# Reading a nanobody interface with inorganic diphosphatase

The target is an inorganic diphosphatase from Bacillota, an enzyme that hydrolyses pyrophosphate. The site consists mainly of strands and loops and includes the end of the chain. The binder is a 118-residue nanobody.

Target sequence: MTSKQSIQKTQLSKTKKHTLKVTIDRPIGYTDKFGNVYPLNYGFVEGVIGGDGEEQDVYVLSRKISEPIDTFQGDLIAVITRNDDVEDKWVVAAPNENFTIEEIREKVHFIEQYFDSEIKLI

Starting nanobody: EVKLVESGGGLVQPGGSLRLSCAASGFTSDFLGMGWYRQTPGKQRDLVADIILGGNLIQGDSVKGRFTISRDNTKNTVYLQMNSLKPEDTAVYYCAAQDEDDGDTDYWGQGTQVTVSS

The predicted pose of the binder on its target:
């Protein structure tokens, strides 16, 4: 795994070419009907249809953006699959920022704690 | 052991169409992503289209509305339908896939040449 691990990390941070424009509909501070307060910006990618027939949902991660925003452009770094739901979620990060699986898990725990989820790096 | 084999490239006039195919074999798991990149001499490979768990992605304003990606799950084959081709689309097109179980490994085909003559 040593050479494969090195290639994976390099490709995730250097060669990621899945640049996406995200429309934010649940910004930082949003409270949903279940009482969850969103500590990150969350939205969707227009024109990409997910497993539930709706536009593909995205968690936005950035080490620099800590305020609510309306749109975001960044790179797809991970897919979150849920064994107990039909929806997959995408994780989009600010350009040139790297996140480990553990960091992603911590950031999305506020919602993903309610699902049987796996995080898969792109 | 995993192999990706591209086909469908060739020479076409501007305004024409081509359909690229990428057949995958030798794998034991599904893919996180499977799609197409293109490269012109002296440049890096640019993403064109990818089928990722959760949805399909077409990258680049110049190809949106002209290129479509689809997958035949019964044959593990991904297609890139290219319509209204322009000389700027001339490139070597590579199929690429990322293994779901071993997400740190990308697989690449050998590439197929697409030439759009002006």
């Amino acid at each position: 795994m040593t050479s494969k691990q090195s290639i994976q990390k390099t490709q995730l941070s250097k060669t990621k070419k899945h640049t996406l424009k995200v429309t934010i509909d649940r910004p930082i501070g949003y409270t949903d009907k279940f009482g969850n307060v969103y500590p990150l910006n969350y939205g969707f990618v227009e024109g990409v249809i997910g497993g539930d027939g709706e536009e593909q949902d995205v968690y936005v991660l950035s080490r620099k953006i800590s305020e609510p925003i309306d749109t975001f452009q960044g790179d797809l770094i991970a897919v979150i699959t849920r064994n107990d739901d039909v929806e997959d979620k995408w994780v989009v990060a600010a350009p040139n920022e790297n996140f480990t699986i553990e960091e992603i898990r911590e950031k999305v725990h506020f919602i993903e704690q309610y699902f049987d989820s796996e995080i898969k790096l792109i | 052991e995993v192999k990706l084999v591209e086909s469908g490239g060739g020479l076409v006039q501007p305004g024409g169409s081509l359909r690229l195919s990428c057949a995958a074999s030798g794998f034991t798991s599904d893919f996180l992503g499977m799609g197409w990149y293109r490269q012109t001499p002296g440049k890096q490979r640019d993403l064109v289209a990818d089928i990722i768990l959760g949805g399909n992605l077409i990258q680049g304003d110049s190809v949106k509305g002209r290129f479509t990606i689809s997958r035949d799950n019964t044959k593990n084959t991904v297609y890139l339908q290219m319509n209204s081709l322009k000389p700027e689309d001339t490139a070597v097109y590579y199929c690429a896939a990322q293994d779901e179980d071993d997400g740190d490994t990308d697989y690449w085909g050998q590439g197929t040449q697409v030439t759009v003559s002006s």

All structures and binding changes here are computed predictions, not experimental observations. Residues are numbered sequentially along each chain, without an antibody numbering scheme. Each trial modifies the current lead, the best design so far, and is compared with it.

## Trial 1: Leu32 to Ala, Glu100 to Ile, Gly103 to Pro

What happens when the binder's CDR1 and CDR3 loops change together?

Result: Predicted affinity falls. In the starting design, Leu32 rests against target Lys120 and Ile122, Glu100 forms a salt bridge with that lysine, and Gly103 grazes target Leu121. Lost packing and charge pairing are plausible costs, but the variant has no reliable pose.

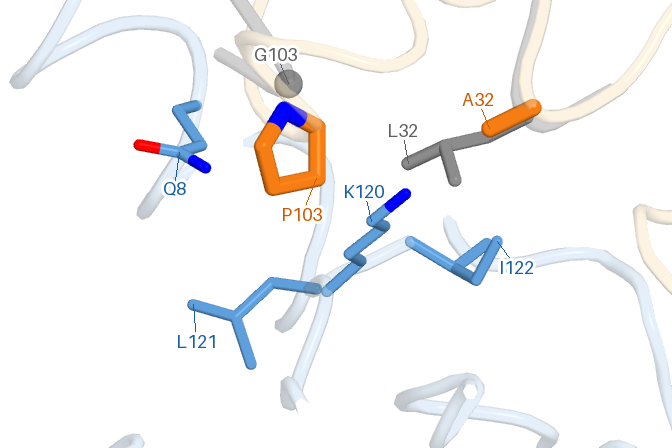
Leu32 to Ala and Gly103 to Pro are overlaid on the earlier pose, with old side chains gray, new ones orange, and target Gln8, Lys120, Leu121 and Ile122 blue. Dashes in these pictures mark polar contacts in a single prediction; the discussion ignores those that don't recur across predictions.

## Trial 2: Asp50 to Arg

How does CDR2 respond to a charge reversal?

Result: The substitution is predicted to be severely damaging. Asp50 lies against target His18 and hydrogen-bonds to it. The variant cannot be placed confidently, but a long, positive arginine probably cannot replace a short hydrogen-bond acceptor.

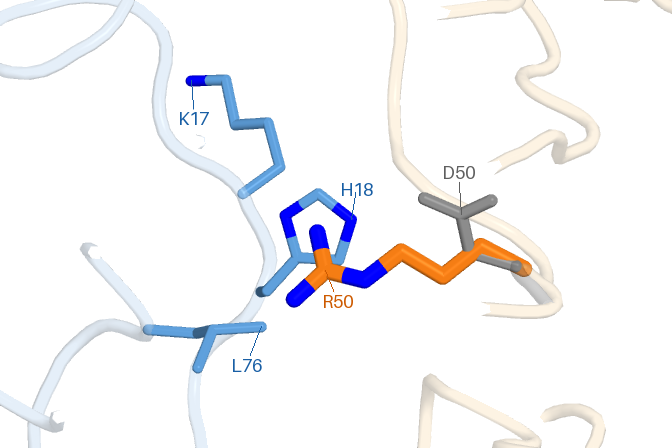
Asp50 to Arg is overlaid on the earlier pose beside target Lys17, His18 and Leu76.

## Trial 3: Ile52 to Thr, Gly54 to Glu

What does a more polar CDR2 do?

Result: It underperforms badly in silico. Ile52 contacts target His18, Leu76 and Trp90, while Gly54 makes a backbone hydrogen bond with target Asp88. Threonine may cover the largely hydrophobic patch poorly, though there is no dependable pose and neither substitution is tested alone.

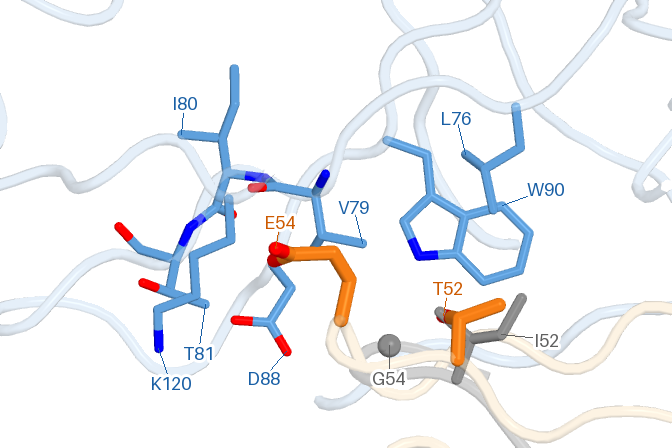
Ile52 to Thr and Gly54 to Glu are overlaid on the earlier pose near target Leu76, Asp88 and Trp90.

## Trial 4: Leu53 to Arg, Gln59 to Ser

What if CDR2 gains a positive charge at one position and shrinks at another?

Result: Predicted affinity rises, and both substitutions enter the current lead. Arg53 keeps leucine's backbone hydrogen bond to target Trp90, adds packing against target Thr81 and Asp88, and forms a salt bridge with that aspartate. Ser59 gives up glutamine's contacts with target Thr19. The gains at position 53 seem to outweigh this loss.

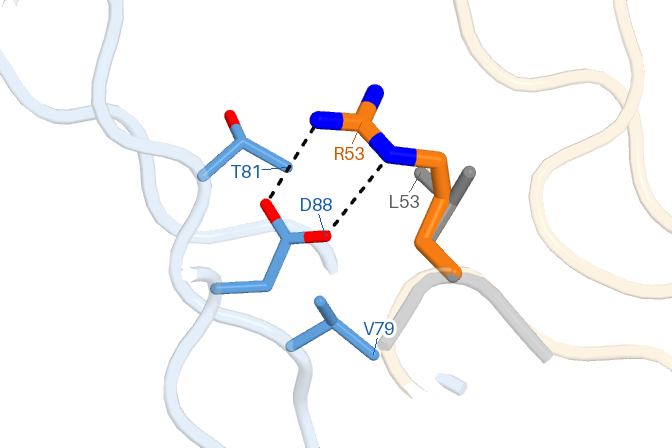
Leu53 to Arg is shown with target Val79, Thr81 and Asp88.

## Trial 5: Leu32 to Ala, Arg53 to Leu, Thr105 to Val

How does a nonpolar replacement in each CDR fare?

Result: The variant comes out far behind in the prediction, with no trustworthy pose. Alanine shortens a side chain that covers target Val79, Lys120 and Ile122, and leucine cannot make the salt bridge to target Asp88. Thr105 has no stable target contact, making the other two likelier causes.

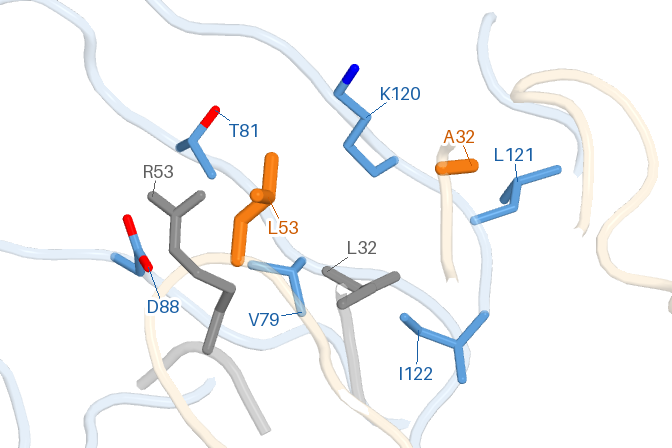
Arg53 to Leu and Leu32 to Ala appear with target Val79, Asp88, Lys120 and Ile122.

## Trial 6: Gly54 to Glu, Ser59 to Gln, Asp106 to Arg

What follows when glutamine returns alongside charge changes in CDR2 and CDR3?

Result: The combination is predicted to improve binding, and all three substitutions carry forward. Gln59 again lies against target Thr19 and hydrogen-bonds to its backbone. Glu54 meets target Gly51, replacing glycine's backbone bond to target Asp88. Asp106 contacts target Leu12 and forms a salt bridge with target Lys16, whereas Arg106 only brushes target Gln8 and Leu12.

The pose shifts too: binder framework residue Tyr37 moves from target Lys16 to Thr15, and Arg53 loses its backbone bond to target Trp90. Restoring Gln59 may explain the gain, but its share is not isolated.

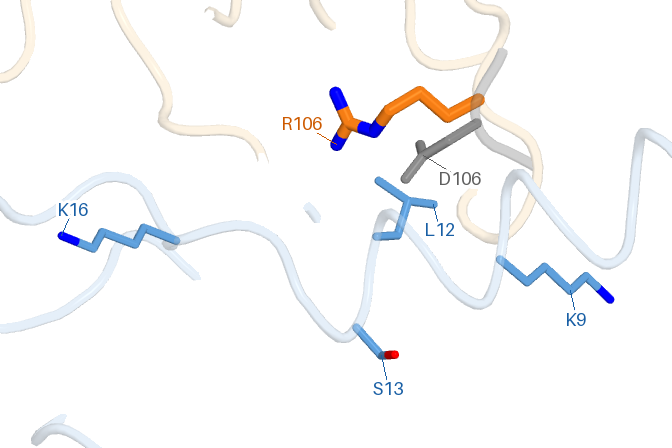
Asp106 to Arg is shown with target Lys9, Leu12, Ser13 and Lys16.

## Trial 7: Gln59 to Tyr

What does an aromatic ring do at this CDR2 position?

Result: Predicted affinity falls sharply. Glutamine's flexible amide reaches the backbone of target Thr19. Tyrosine can also hydrogen-bond, but its rigid ring probably cannot match that geometry, and no reliable pose emerges.

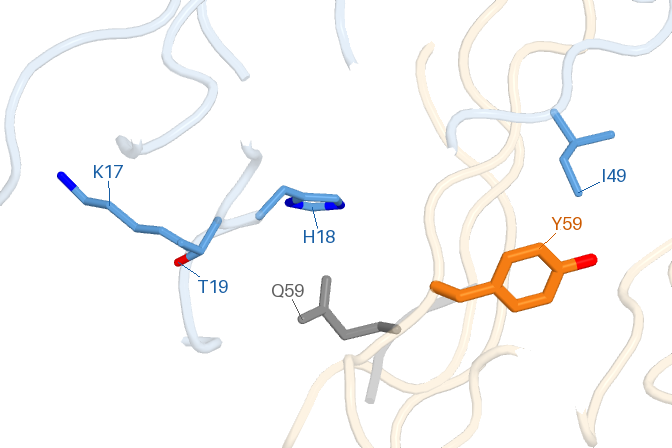
Gln59 to Tyr appears beside target Lys17, His18, Thr19 and Ile49.

## Trial 8: Leu57 to Glu

How does an acid compare with this CDR2 leucine?

Result: It is predicted to impair binding greatly. Leu57 sits against target His18 and Leu20, whereas Glu57 contacts target Ile49 and bonds to it backbone to backbone. In the shifted pose, binder Ile58 takes over leucine's partners and binder Asn56 hydrogen-bonds to target Gln56. However, Ile52 leaves target Leu76 and Gln59 loses its bond to target Thr19. The new contacts apparently do not compensate.

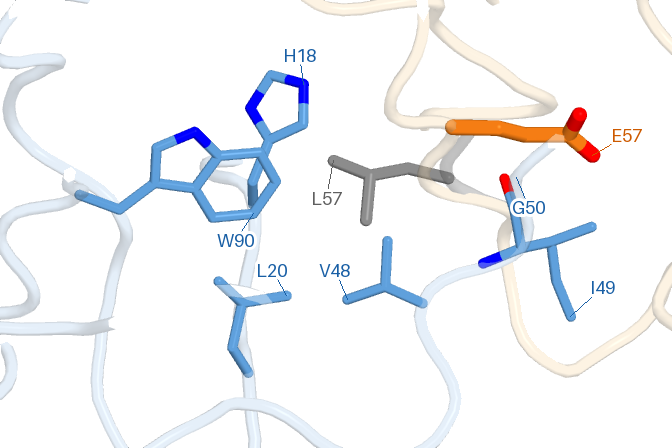
Leu57 to Glu is shown with target His18, Leu20 and Ile49.

## Trial 9: Asp50 to Ile

What if this CDR2 acid becomes hydrophobic?

Result: The variant strongly underperforms in silico. Its placement is uncertain, but isoleucine's side chain cannot hydrogen-bond to target His18. Together with the arginine trial, this suggests a need for a compact acceptor.

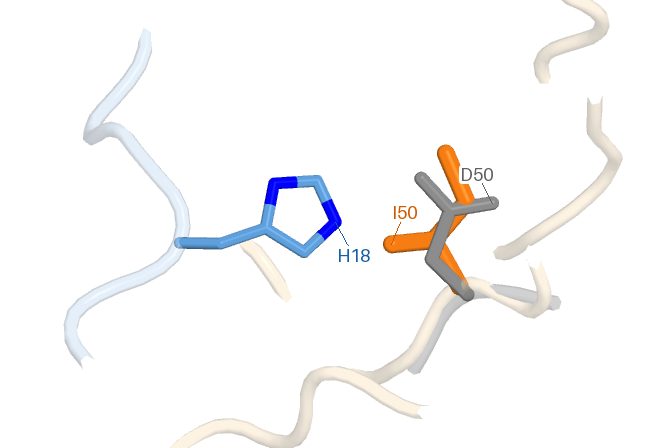
Asp50 to Ile is overlaid on the earlier pose beside target His18.

## Trial 10: Gln98 to Trp

How does CDR3 respond to a larger side chain?

Result: Tryptophan is predicted to be highly damaging. Gln98 hydrogen-bonds to the backbone of target Leu121 and leans on target Ile122. A bulky indole may disrupt that fit, although no dependable pose confirms this.

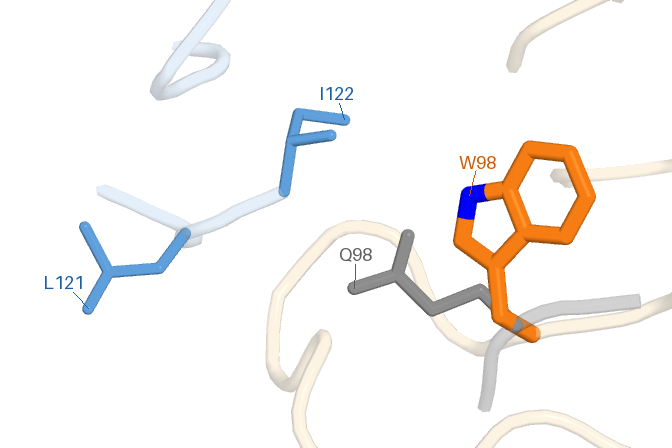
Gln98 to Trp is overlaid on the earlier pose near target Leu121 and Ile122.

## Trial 11: Arg53 to Lys, Asn56 to Leu, Arg106 to Lys

What changes when two arginines become lysines and CDR2 gains a leucine?

Result: The substitutions are predicted to be tolerated, with essentially no change, so the current lead stays. Lys53 still contacts target Thr81 and Asp88, without the salt bridge but also without arginine's closeness to the like-charged target Lys120. These effects may cancel. Leu56, like asparagine, only skims the target loop around Val48, while Lys106 settles against target Leu12.

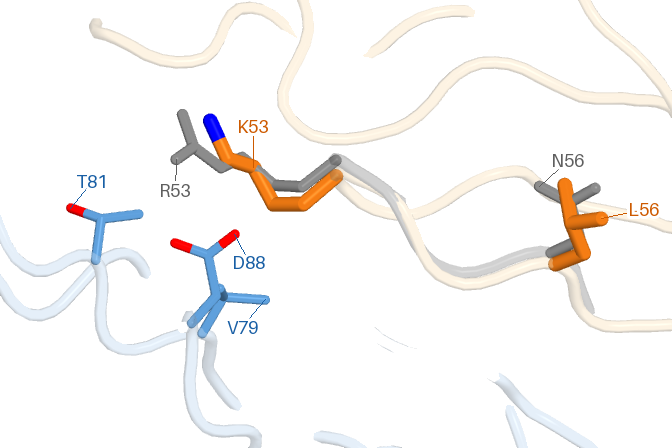
Arg53 to Lys and Asn56 to Leu appear with target Val79, Thr81 and Asp88.

## Trial 12: Ile52 to Val, Gly55 to His, Asp104 to Lys

What comes of resizing two CDR2 residues and reversing a CDR3 charge?

Result: Predicted affinity falls steeply, and the binder cannot be placed reliably. Valine offers less surface than Ile52 to target His18, Leu76 and Trp90. Gly55 lightly touches target Val48, Ile49 and Trp90, where histidine might crowd, and Asp104 grazes target Lys9, which lysine might repel. Any of these could contribute.

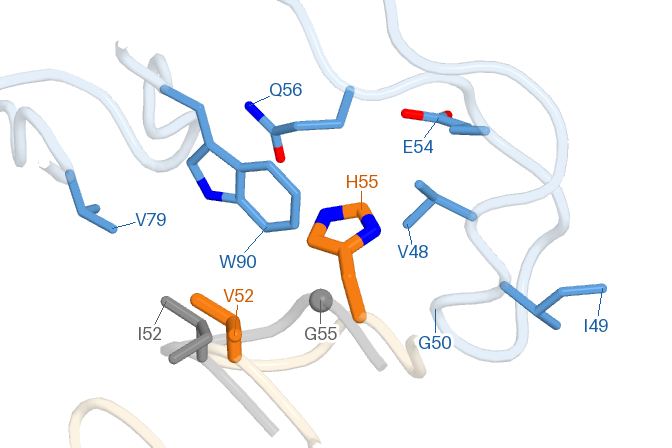
Ile52 to Val and Gly55 to His are shown with target Val48, Ile49, Val79 and Trp90.

## Trial 13: Gly33 to Asn

What happens when a CDR1 glycine acquires a side chain?

Result: The variant comes out ahead in the prediction and becomes the current lead. Gly33 has no persistent target contact, and Asn33 only brushes target Ile122. The contacts hardly explain the gain; reduced loop flexibility is one possibility.

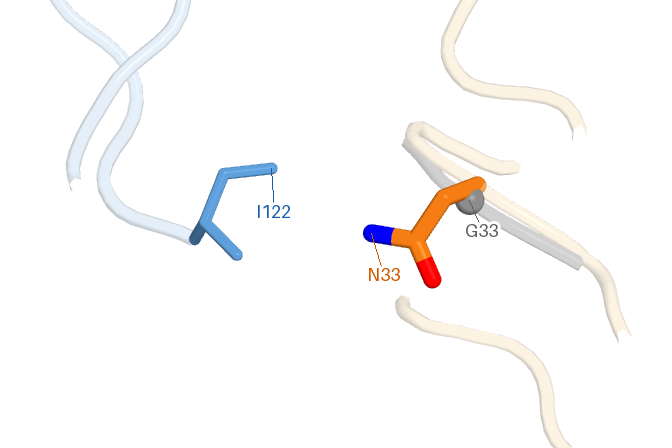
Gly33 to Asn appears beside target Ile122.

## Trial 14: Leu57 to Gln

How does a neutral amide fare at this CDR2 position?

Result: It is predicted to impair binding. Like glutamate, Gln57 leaves target His18 and Leu20 for packing and a backbone bond with target Ile49. As the pose shifts, binder Asn56 reaches target Gln56 and Trp90, and binder Ile58 meets target His18, but Gln59 loses its bond to target Thr19. Both polar replacements trail leucine, suggesting that hydrophobic packing matters here.

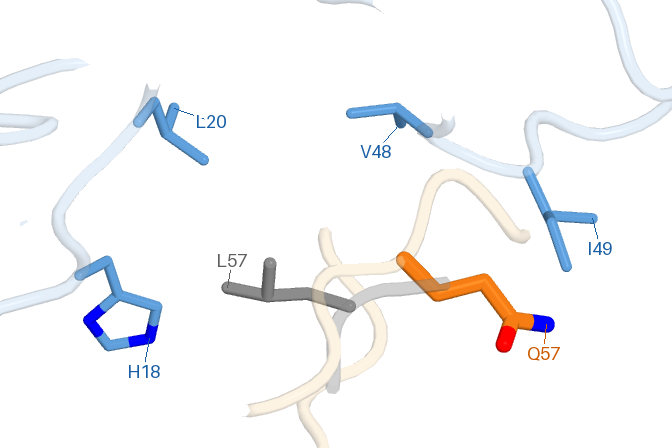
Leu57 to Gln is shown with target His18, Leu20, Val48 and Ile49.

## Trial 15: Arg53 to His, Gln59 to Thr, Gln98 to Leu

What if three long polar side chains in CDR2 and CDR3 are shortened?

Result: The design lands far behind in the prediction. His53 keeps its packing but trades the salt bridge with target Asp88 for a hydrogen bond. Thr59 loses target Thr19, and Leu98 retains target Ile122 without bonding to target Leu121. In the shifted pose, Ile52 exchanges target Leu76 for Ile122, and Asp50 loses its packing against target His18. Weakening several polar anchors probably adds up.

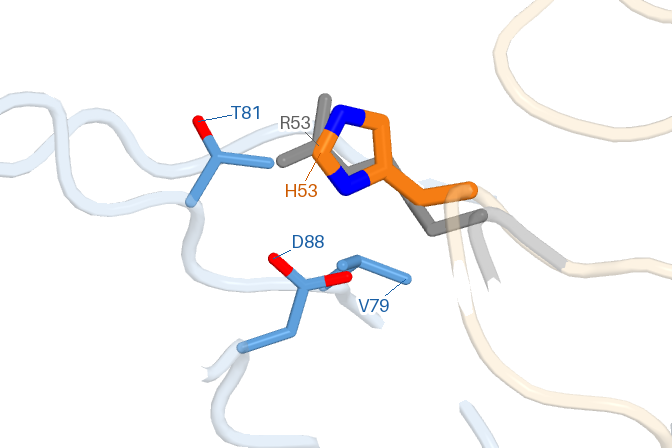
Arg53 to His appears with target Val79, Thr81 and Asp88.

## Trial 16: Leu32 to Ala, Arg53 to Leu, Gln59 to Tyr

How do these CDR1 and CDR2 substitutions behave together?

Result: They underperform heavily in silico, leaving no credible pose. The replaced residues supply packing around target Val79 and Ile122, the salt bridge to target Asp88 and the bond to target Thr19. All three regions may suffer.

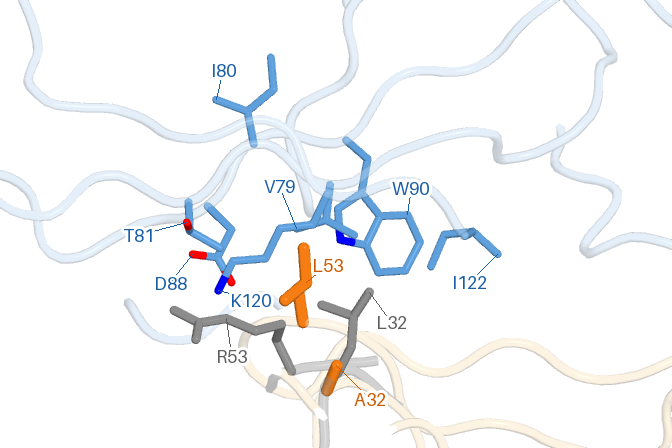
Arg53 to Leu and Leu32 to Ala are overlaid on the earlier pose near target Val79, Asp88, Lys120 and Ile122.

## What does this target want from a binder?

The best design is that of trial 13, far ahead of the start in predicted binding. It carries Gly33 to Asn, Leu53 to Arg, Gly54 to Glu and Asp106 to Arg, and its interface is modelled with confidence.

Final nanobody: EVKLVESGGGLVQPGGSLRLSCAASGFTSDFLNMGWYRQTPGKQRDLVADIIREGNLIQGDSVKGRFTISRDNTKNTVYLQMNSLKPEDTAVYYCAAQDEDDGDTRYWGQGTQVTVSS

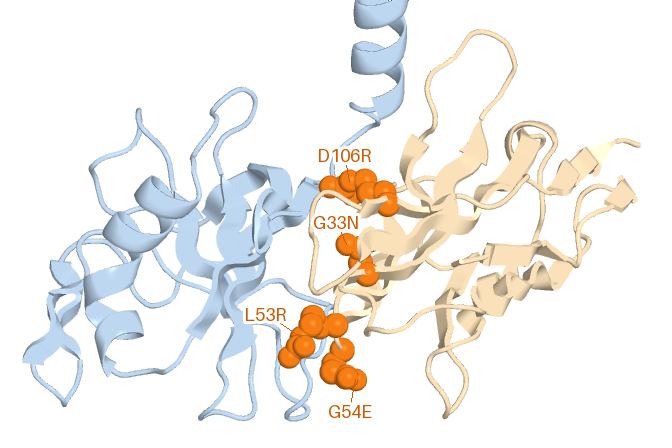
The final complex shows the target in pale blue and the binder in pale orange, with side chains that differ from the start as orange spheres.

The predictions favor a CDR2 that combines hydrophobic packing with well-placed hydrogen bonds. Single substitutions give the clearest support to a compact acceptor, Asp50, at target His18; a hydrophobic Leu57 against target His18 and Leu20; and the amides of Gln59 and CDR3's Gln98 at the backbones of target Thr19 and Leu121. They also favor Asn33 over glycine.

Combined substitutions suggest, less firmly, keeping a long positive side chain at position 53 near target Asp88, Ile52 against target Leu76 and Trp90, Leu32 across target Val79, Lys120 and Ile122, and Glu100 paired with target Lys120. The predictions argue against shrinking those hydrophobic residues, making position 57 polar, putting arginine or isoleucine at position 50, or replacing either anchoring glutamine with an aromatic ring.